Side-chain changes in a minibinder against an Oleidesulfovibrio polyketide cyclase/dehydrase

Target, the polyketide cyclase/dehydrase: MLSRIVERSVVVAATPWTIWRVLTDFSAWQRWNPFMPSMQGTAEAGQDVEALIRLWGNSPSPYMLRVQQADFCRQLVLTGSFRMPGLADVIHCFIIAQLDSHTSRFTHGLRVSGIFVPLLAGRIGRAAGQGMETMNISLKAVAQARR

Starting minibinder, 94 residues: SDMTLDDFLDAFIDLLEEFGNRNLDAEELEKLIKKVKKLIKDVKKYQKRLKKAKKSGDGNKETIEEEEEYAEMFEEVLKKLLKAIKKFKKKASQ

Predicted complex (target, then binder):
């Protein structure tokens, strides 16, 4: 298996703008985001950010990510690697789709590739899948409280 | 001791969590290299047990062959991890 893909969605009683504000306020992530408990940088395309991510275990690991895409209120794409390229390379996609005037769908997609994937695919599916679901639930709660 | 494939995977994840520590110095990286080498030795010991079981007819032949393939992949990935940690240690000492 060359890559592992995990995707989780949640419906949020908030506008895309409200969700975007929560998502791109990286300094606040440590207060609500158990999956990615630290994010240091700005949500602007081309910027590097430092992240901690719980990809396969209980302890978060450091990733140097790049904001590949920051489409206002629609999509945030982060790409990067664990320690160095080729070990575990990640693409995190966050997609916001408006459903009606008061609700939106928030989707978190993750692709992991690299030499660790053949051994870790099952653990990534379980650990990252649960972490992404918890992140989505927490984002929903924060966004709905700020409406 | 007599580790299973699940034990090896848990040990591998523990090593990755140690390697993920953003503040590892050269001494700590050297200790990590020794742990990876130890795990490689344990995987090779496990491979010898599988070869012995296969020759003596103990257990299911297809299961043993599947475990041999998995253990071989495990050793290959561990050797690549070892190279990566050594490369990282060299850069950290600059």
């Amino acid at each position: 298996m060359l890559s592992r893909i995990v995707e989780r969605s949640v419906v949020v009683a908030a506008t895309p703008w409200t969700i975007w504000r929560v998502l791109t306020d990286f300094s606040a992530w440590q207060r609500w985001n158990p999956f990615m408990p630290s994010m240091q940088g700005t949500a602007e395309a081309g910027q590097d950010v430092e992240a901690l991510i719980r990809l396969w275990g209980n302890s978060p690991s450091p990733y140097m990510l790049r904001v590949q895409q920051a489409d206002f209120c629609r999509q945030l794409v982060l790409t990067g690697s664990f320690r160095m390229p080729g070990l575990a390379d990640v693409i995190h996609c966050f997609i916001i789709a408006q459903l009606d005037s008061h609700t939106s769908r928030f989707t978190h997609g993750l692709r992991v590739s690299g030499i660790f994937v053949p051994l870790l695919a099952g653990r990534i599916g379980r650990a990252a899948g649960q972490g992404m679901e918890t992140m989505n639930i927490s984002l929903k709660a924060v966004a709905q409280a700020r409406r | 001791s007599d580790m299973t494939l699940d034990d090896f995977l848990d040990a591998f994840i523990d090593l990755l969590e140690e390697f993920g520590n953003r503040n590892l110095d050269a001494e700590e990286l050297e200790k990590l290299i020794k742990k990876v080498k130890k795990l490689i030795k344990d995987v090779k010991k496990y491979q010898k047990r599988l070869k012995k079981a296969k020759k003596s007819g103990d257990g299911n032949k297809e299961t043993i062959e599947e475990e041999e393939e998995y253990a071989e992949m495990f050793e290959e990935v561990l050797k690549k991890l070892l190279k990566a940690i050594k490369k990282f240690k060299k850069k950290a000492s600059q």

The site combined a hydrophobic stretch of the target (I115, F116, P118, L119, L120) with loops carrying W56, F82 and M84, and the charged residues E50, R83 and R123. The binder met it mainly through helices 1 and 3. All structures and outcomes here are computed predictions, with no experimental test behind them. Substitutions always refer to the binder.

1. Round one made F12Y and G20W in helix 1. F12 had rested on target F116, L119 and L120, while G20 had only grazed P62, F82 and R83. Predicted binding was far worse than that of the start. The binder could not be placed reliably, so there were no contacts to read. A buried hydroxyl or an oversized indole could have been responsible.

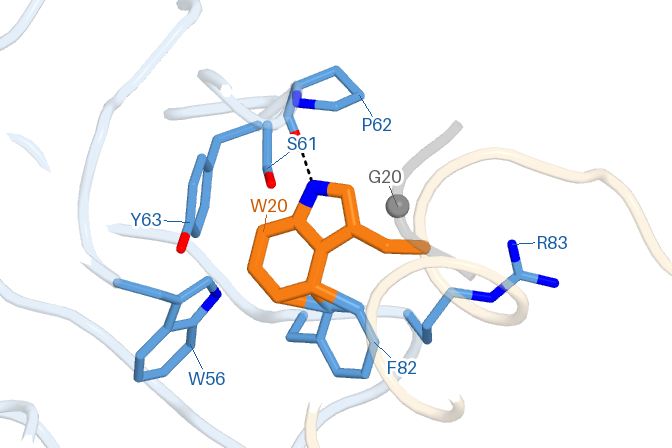
G20W near target W56, P62, F82 and R83, with the old residue gray, the new one orange and the target blue. Each close-up shows one of several predicted models, with close polar atoms joined by dashes; the text counts only contacts that most of the models share.

2. Next came E17K and L29Y. E17 had hydrogen-bonded to the target backbone at N58 and S59; L29, in helix 2, had no lasting contact. Predicted affinity went up, making this the running best. K17 merely leaned on S59, but Y29 hydrogen-bonded to target R83, and binder D6 gained a salt bridge to R123. The tyrosine's reach may have helped, though neither substitution was tried alone.

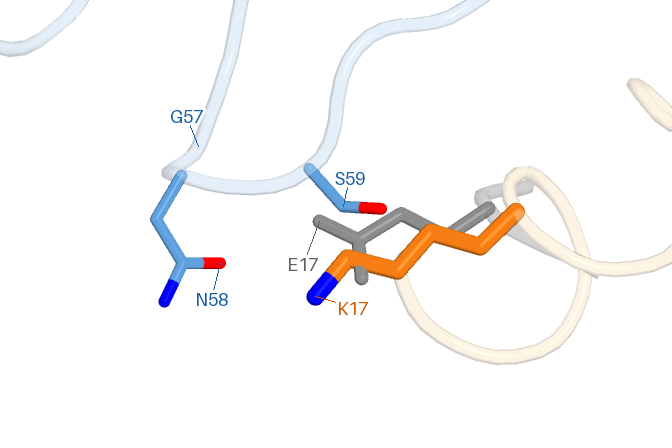
E17K beside target G57, N58 and S59.

3. A84D and F88E changed helix 3, where A84 had touched target L87 and F88 had lain against R83 and M84. The pair weakened modelled affinity. D84 met M84 and E88 formed a salt bridge with R83, but binder R22 lost its bridge to E50, and binder F19 left F82. Burying two carboxylates plausibly cost more than the new ion pair returned.

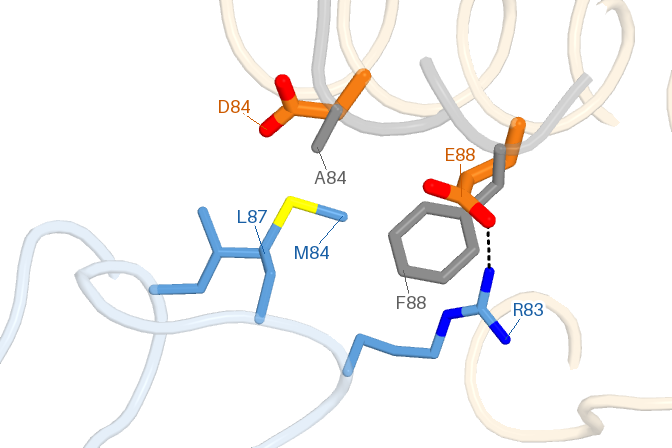
F88E and A84D with target R83, M84 and L87.

4. K17S and Y70R replaced residues that had touched target S59 and L119, respectively. Computed affinity roughly equalled that of the running best, which stayed. S17 hydrogen-bonded to S59, while R70 found no steady partner. Either the effects offset each other or both were small.

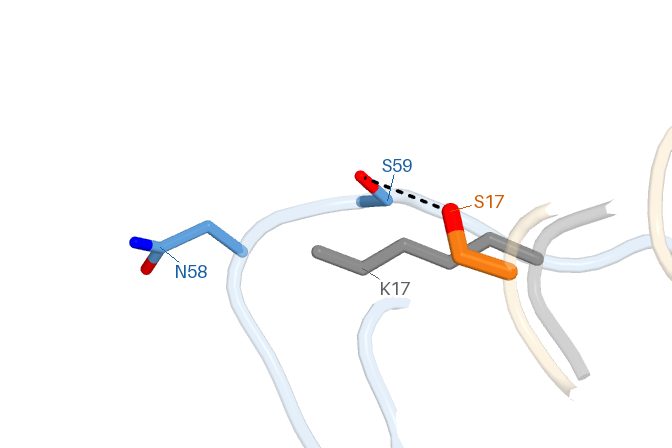
K17S beside target N58 and S59.

5. This round tried I13Y and R22E. I13 had sat among target W56, L120 and R123, and loop residue R22 had paired with E50 and touched M64, close to the like-charged R83. The outcome was a predicted loss of binding. Y13 kept the same neighbours, while E22 touched only R83. The lost salt bridge was a likely cause, although tyrosine may also have fitted less well.

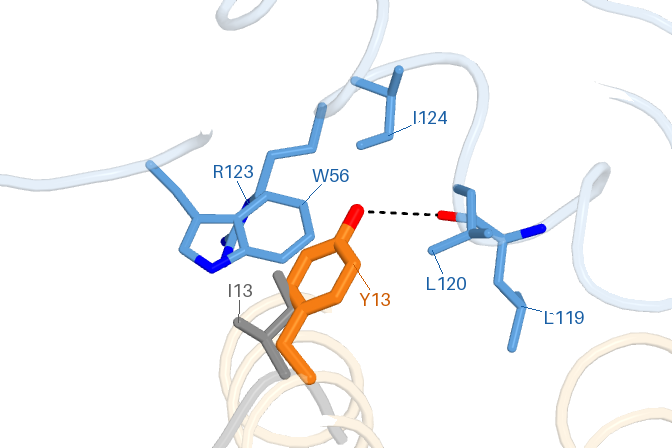
I13Y among target W56, L120 and R123.

6. F12L came with F74Y; both phenylalanines had touched target L119, and F12 also F116 and L120. In the model, this was probably indistinguishable from the running best and was not kept. L12 held F116 and L120, and Y74 stayed on L119, suggesting that position 12 did not require a ring.

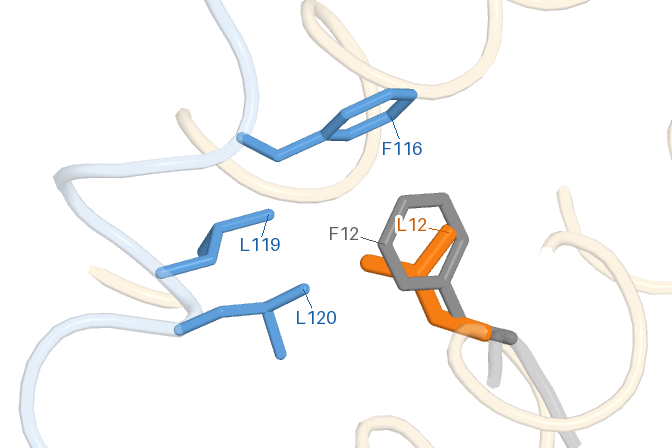
F12L against target F116, L119 and L120.

7. F12M revisited that hydrophobic cluster, alongside K80Y, where lysine had lain on target I115. Predicted binding was on par with that of the running best, which stood. M12 reached only F116, whereas Y80 covered both L87 and I115. Packing gained in one place may have balanced packing lost in the other.

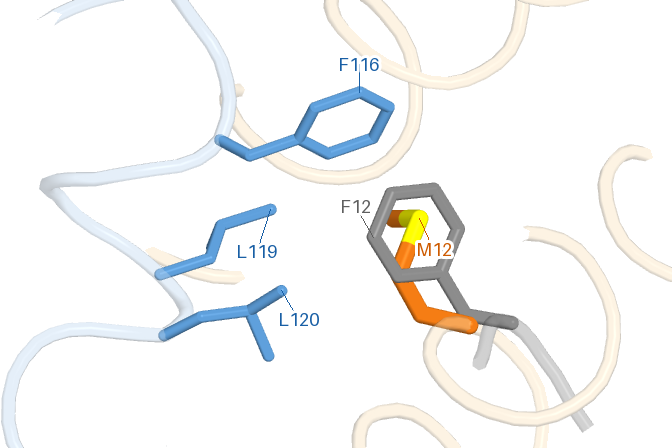
F12M against target F116, L119 and L120.

8. F12L returned, now with G20A, at the glycine that had skimmed target P62, F82 and R83. Modelled affinity went up, and both were carried forward. L12 again touched F116 and L120, A20 settled on F82, and binder K17 shifted to hydrogen-bond with the W56 backbone. Since F12L had brought no gain in round 6, alanine was the likelier contributor: a methyl can fill a small gap and steady a helix.

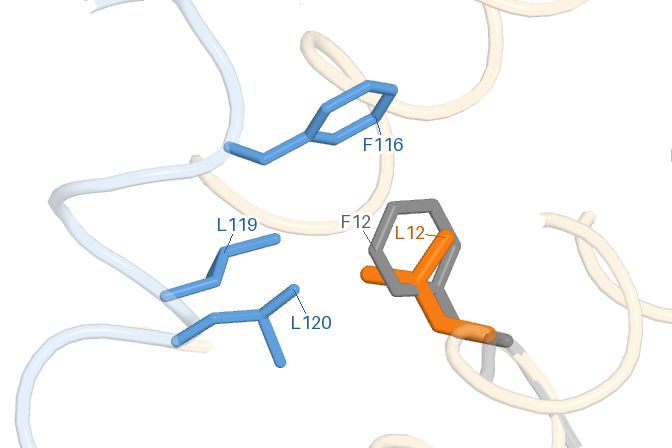
F12L with target F116, L119 and L120.

9. D6A and F88Y altered a salt-bridge partner of target R123 and the ring lying on R83 and M84. Together they weakened predicted affinity. A6 scarcely reached R123, and Y88 hydrogen-bonded to the R83 backbone but left M84. Losing the charge pair could explain this, as could added polarity at 88, which round 3 had also introduced.

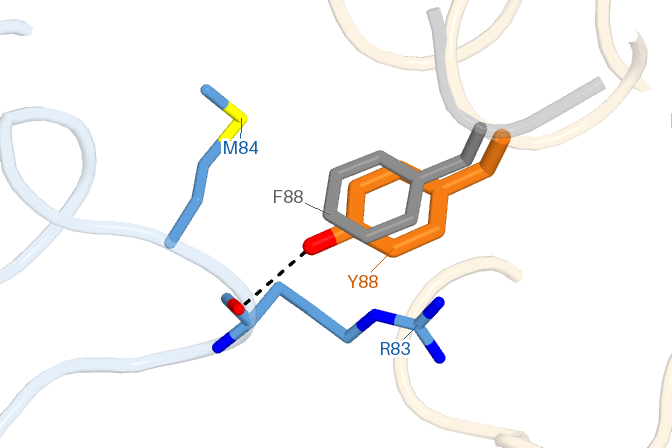
F88Y beside target R83 and M84.

10. L16V and L81M replaced two leucines that had touched target F116, with L16 also on F82. Expected affinity about matched that of the running best, so neither was adopted. Both new residues kept those contacts, suggesting some freedom in hydrophobic shape here.

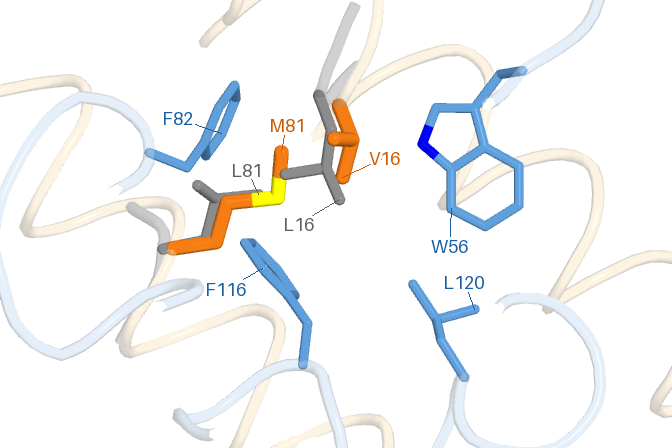
L16V and L81M near target W56, F82, F116 and L120.

11. N21Y and Y29V both concerned target R83, which N21 had brushed and Y29 had hydrogen-bonded. The outcome was a large loss of predicted binding. Y21 bonded to R83 through its backbone, V29 had no lasting contact, and binder F88 came off M84. With round 2, this pointed to Y29 mattering, although a bulky loop residue at 21 could have shared the blame.

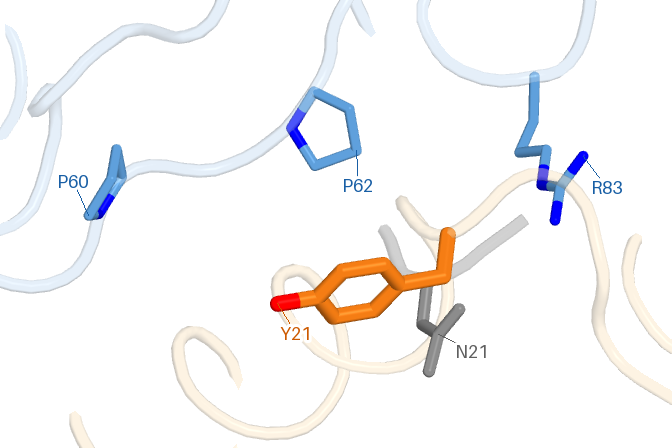
N21Y near target P60, P62 and R83.

12. L12F was paired with F74A. L12 had contacted target F116 and L120, and F74 had contacted L119. Modelled binding was probably no different from the running best, which remained. F12 regained L119 and binder F8 also reached it, perhaps compensating as A74 nearly lost touch.

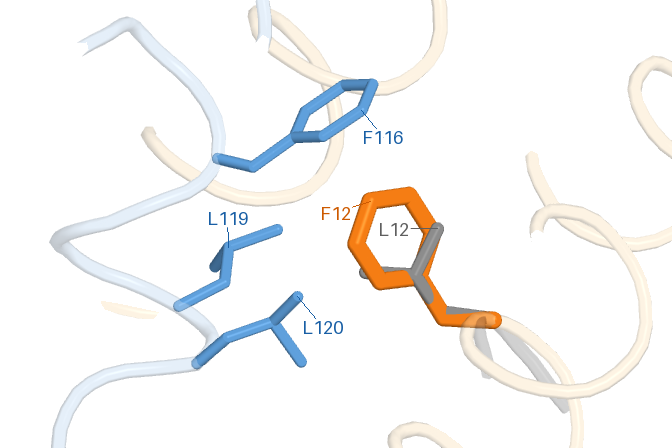
L12F against target F116, L119 and L120.

13. K17E and A20L followed. K17 had lain on target W56 and bonded to its backbone, and A20 had sat on F82. Predicted binding was far worse than that of the running best. E17 lost the hydrogen bond, and L20 reached Y63 as well as F82, while contacts with target F116, L87 and M84 were lost elsewhere. Glutamate had been accommodated in the starting design, so leucine wedging the surfaces apart seemed the likelier cause.

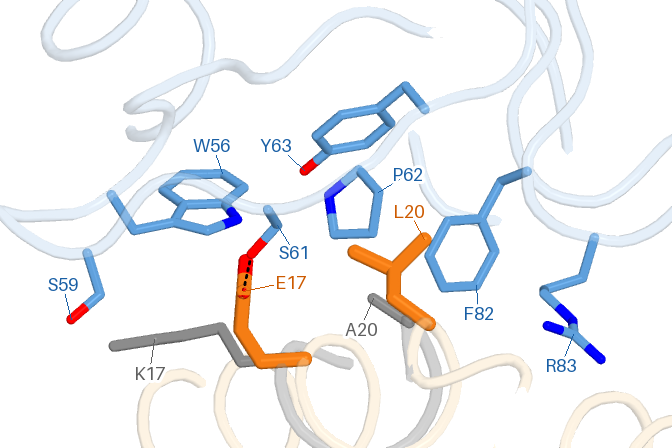
A20L and K17E near target W56, S59, Y63 and F82.

14. F74A was tried again, with K87F. F74 had rested on target L119, and K87 had hardly reached M84. Computed affinity held steady, and the pair was set aside. A74 still touched L119 and F87 lay against M84. This reinforced the impression that the ring at 74 was dispensable.

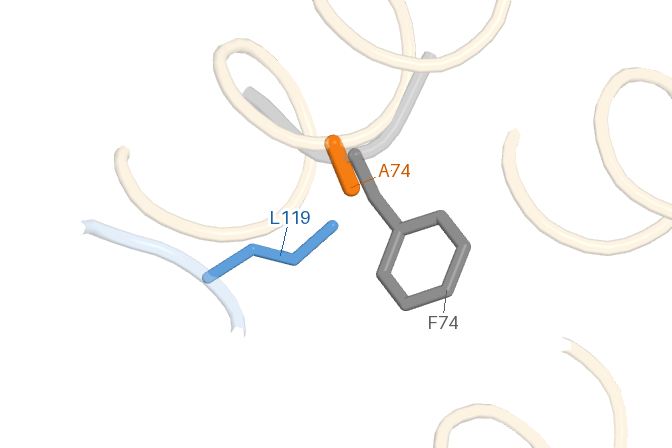
F74A beside target L119.

15. L12F was combined with M73Y. L12 had touched target F116 and L120, and M73 had covered P118 and L119. The pair improved predicted affinity and was kept. F12 added L119, while Y73 retained methionine's contacts and hydrogen-bonded to the I115 backbone. L12F had given no net gain in round 12, so that bond was an attractive explanation, though the differing partner substitutions left the credit uncertain.

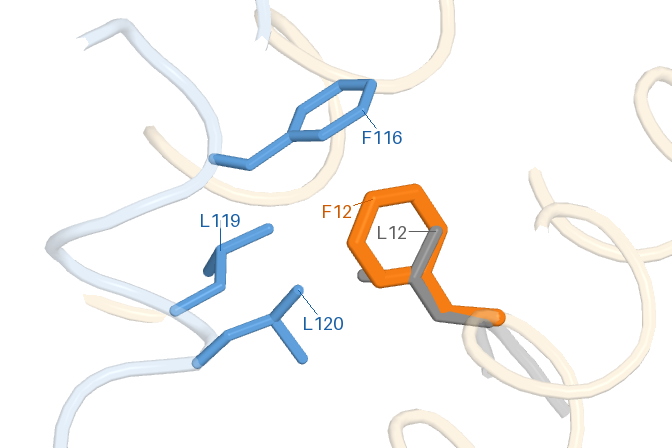
L12F with target F116, L119 and L120.

The overall best came from round 15 and carried E17K, G20A, L29Y and M73Y, with position 12 back at phenylalanine. It was predicted to bind far better than the start, with a confidently modelled interface.

Final sequence: SDMTLDDFLDAFIDLLKEFANRNLDAEEYEKLIKKVKKLIKDVKKYQKRLKKAKKSGDGNKETIEEEEEYAEYFEEVLKKLLKAIKKFKKKASQ

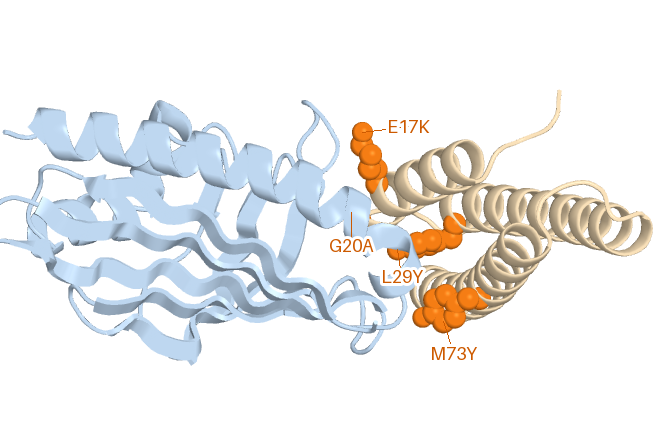
The final complex, with the target pale blue, the binder pale orange and side chains that differ from the start as orange spheres.

For this target, the predictions favored a hydrophobic helix 1 face, with binder F12, I13, L16 and F19 covering target W56, F82, F116, L119 and L120, and a small alanine at 20 against F82. Around it, the best design had tyrosines at 29 and 73, bonding to target R83 and the I115 backbone, and lysine at 17 on W56. Acids at binder 6 and 10 paired with target R123, and arginine at 22 with E50. Binder positions 12, 16 and 81 tolerated other hydrophobic residues, and 70, 74, 80 and 87 looked permissive. Judging from paired substitutions, the things to avoid were bulk at 20, polar replacements at 84 and 88, removing Y29 or the salt bridges at 6 and 22, and possibly tyrosine at 12, 13 or 21.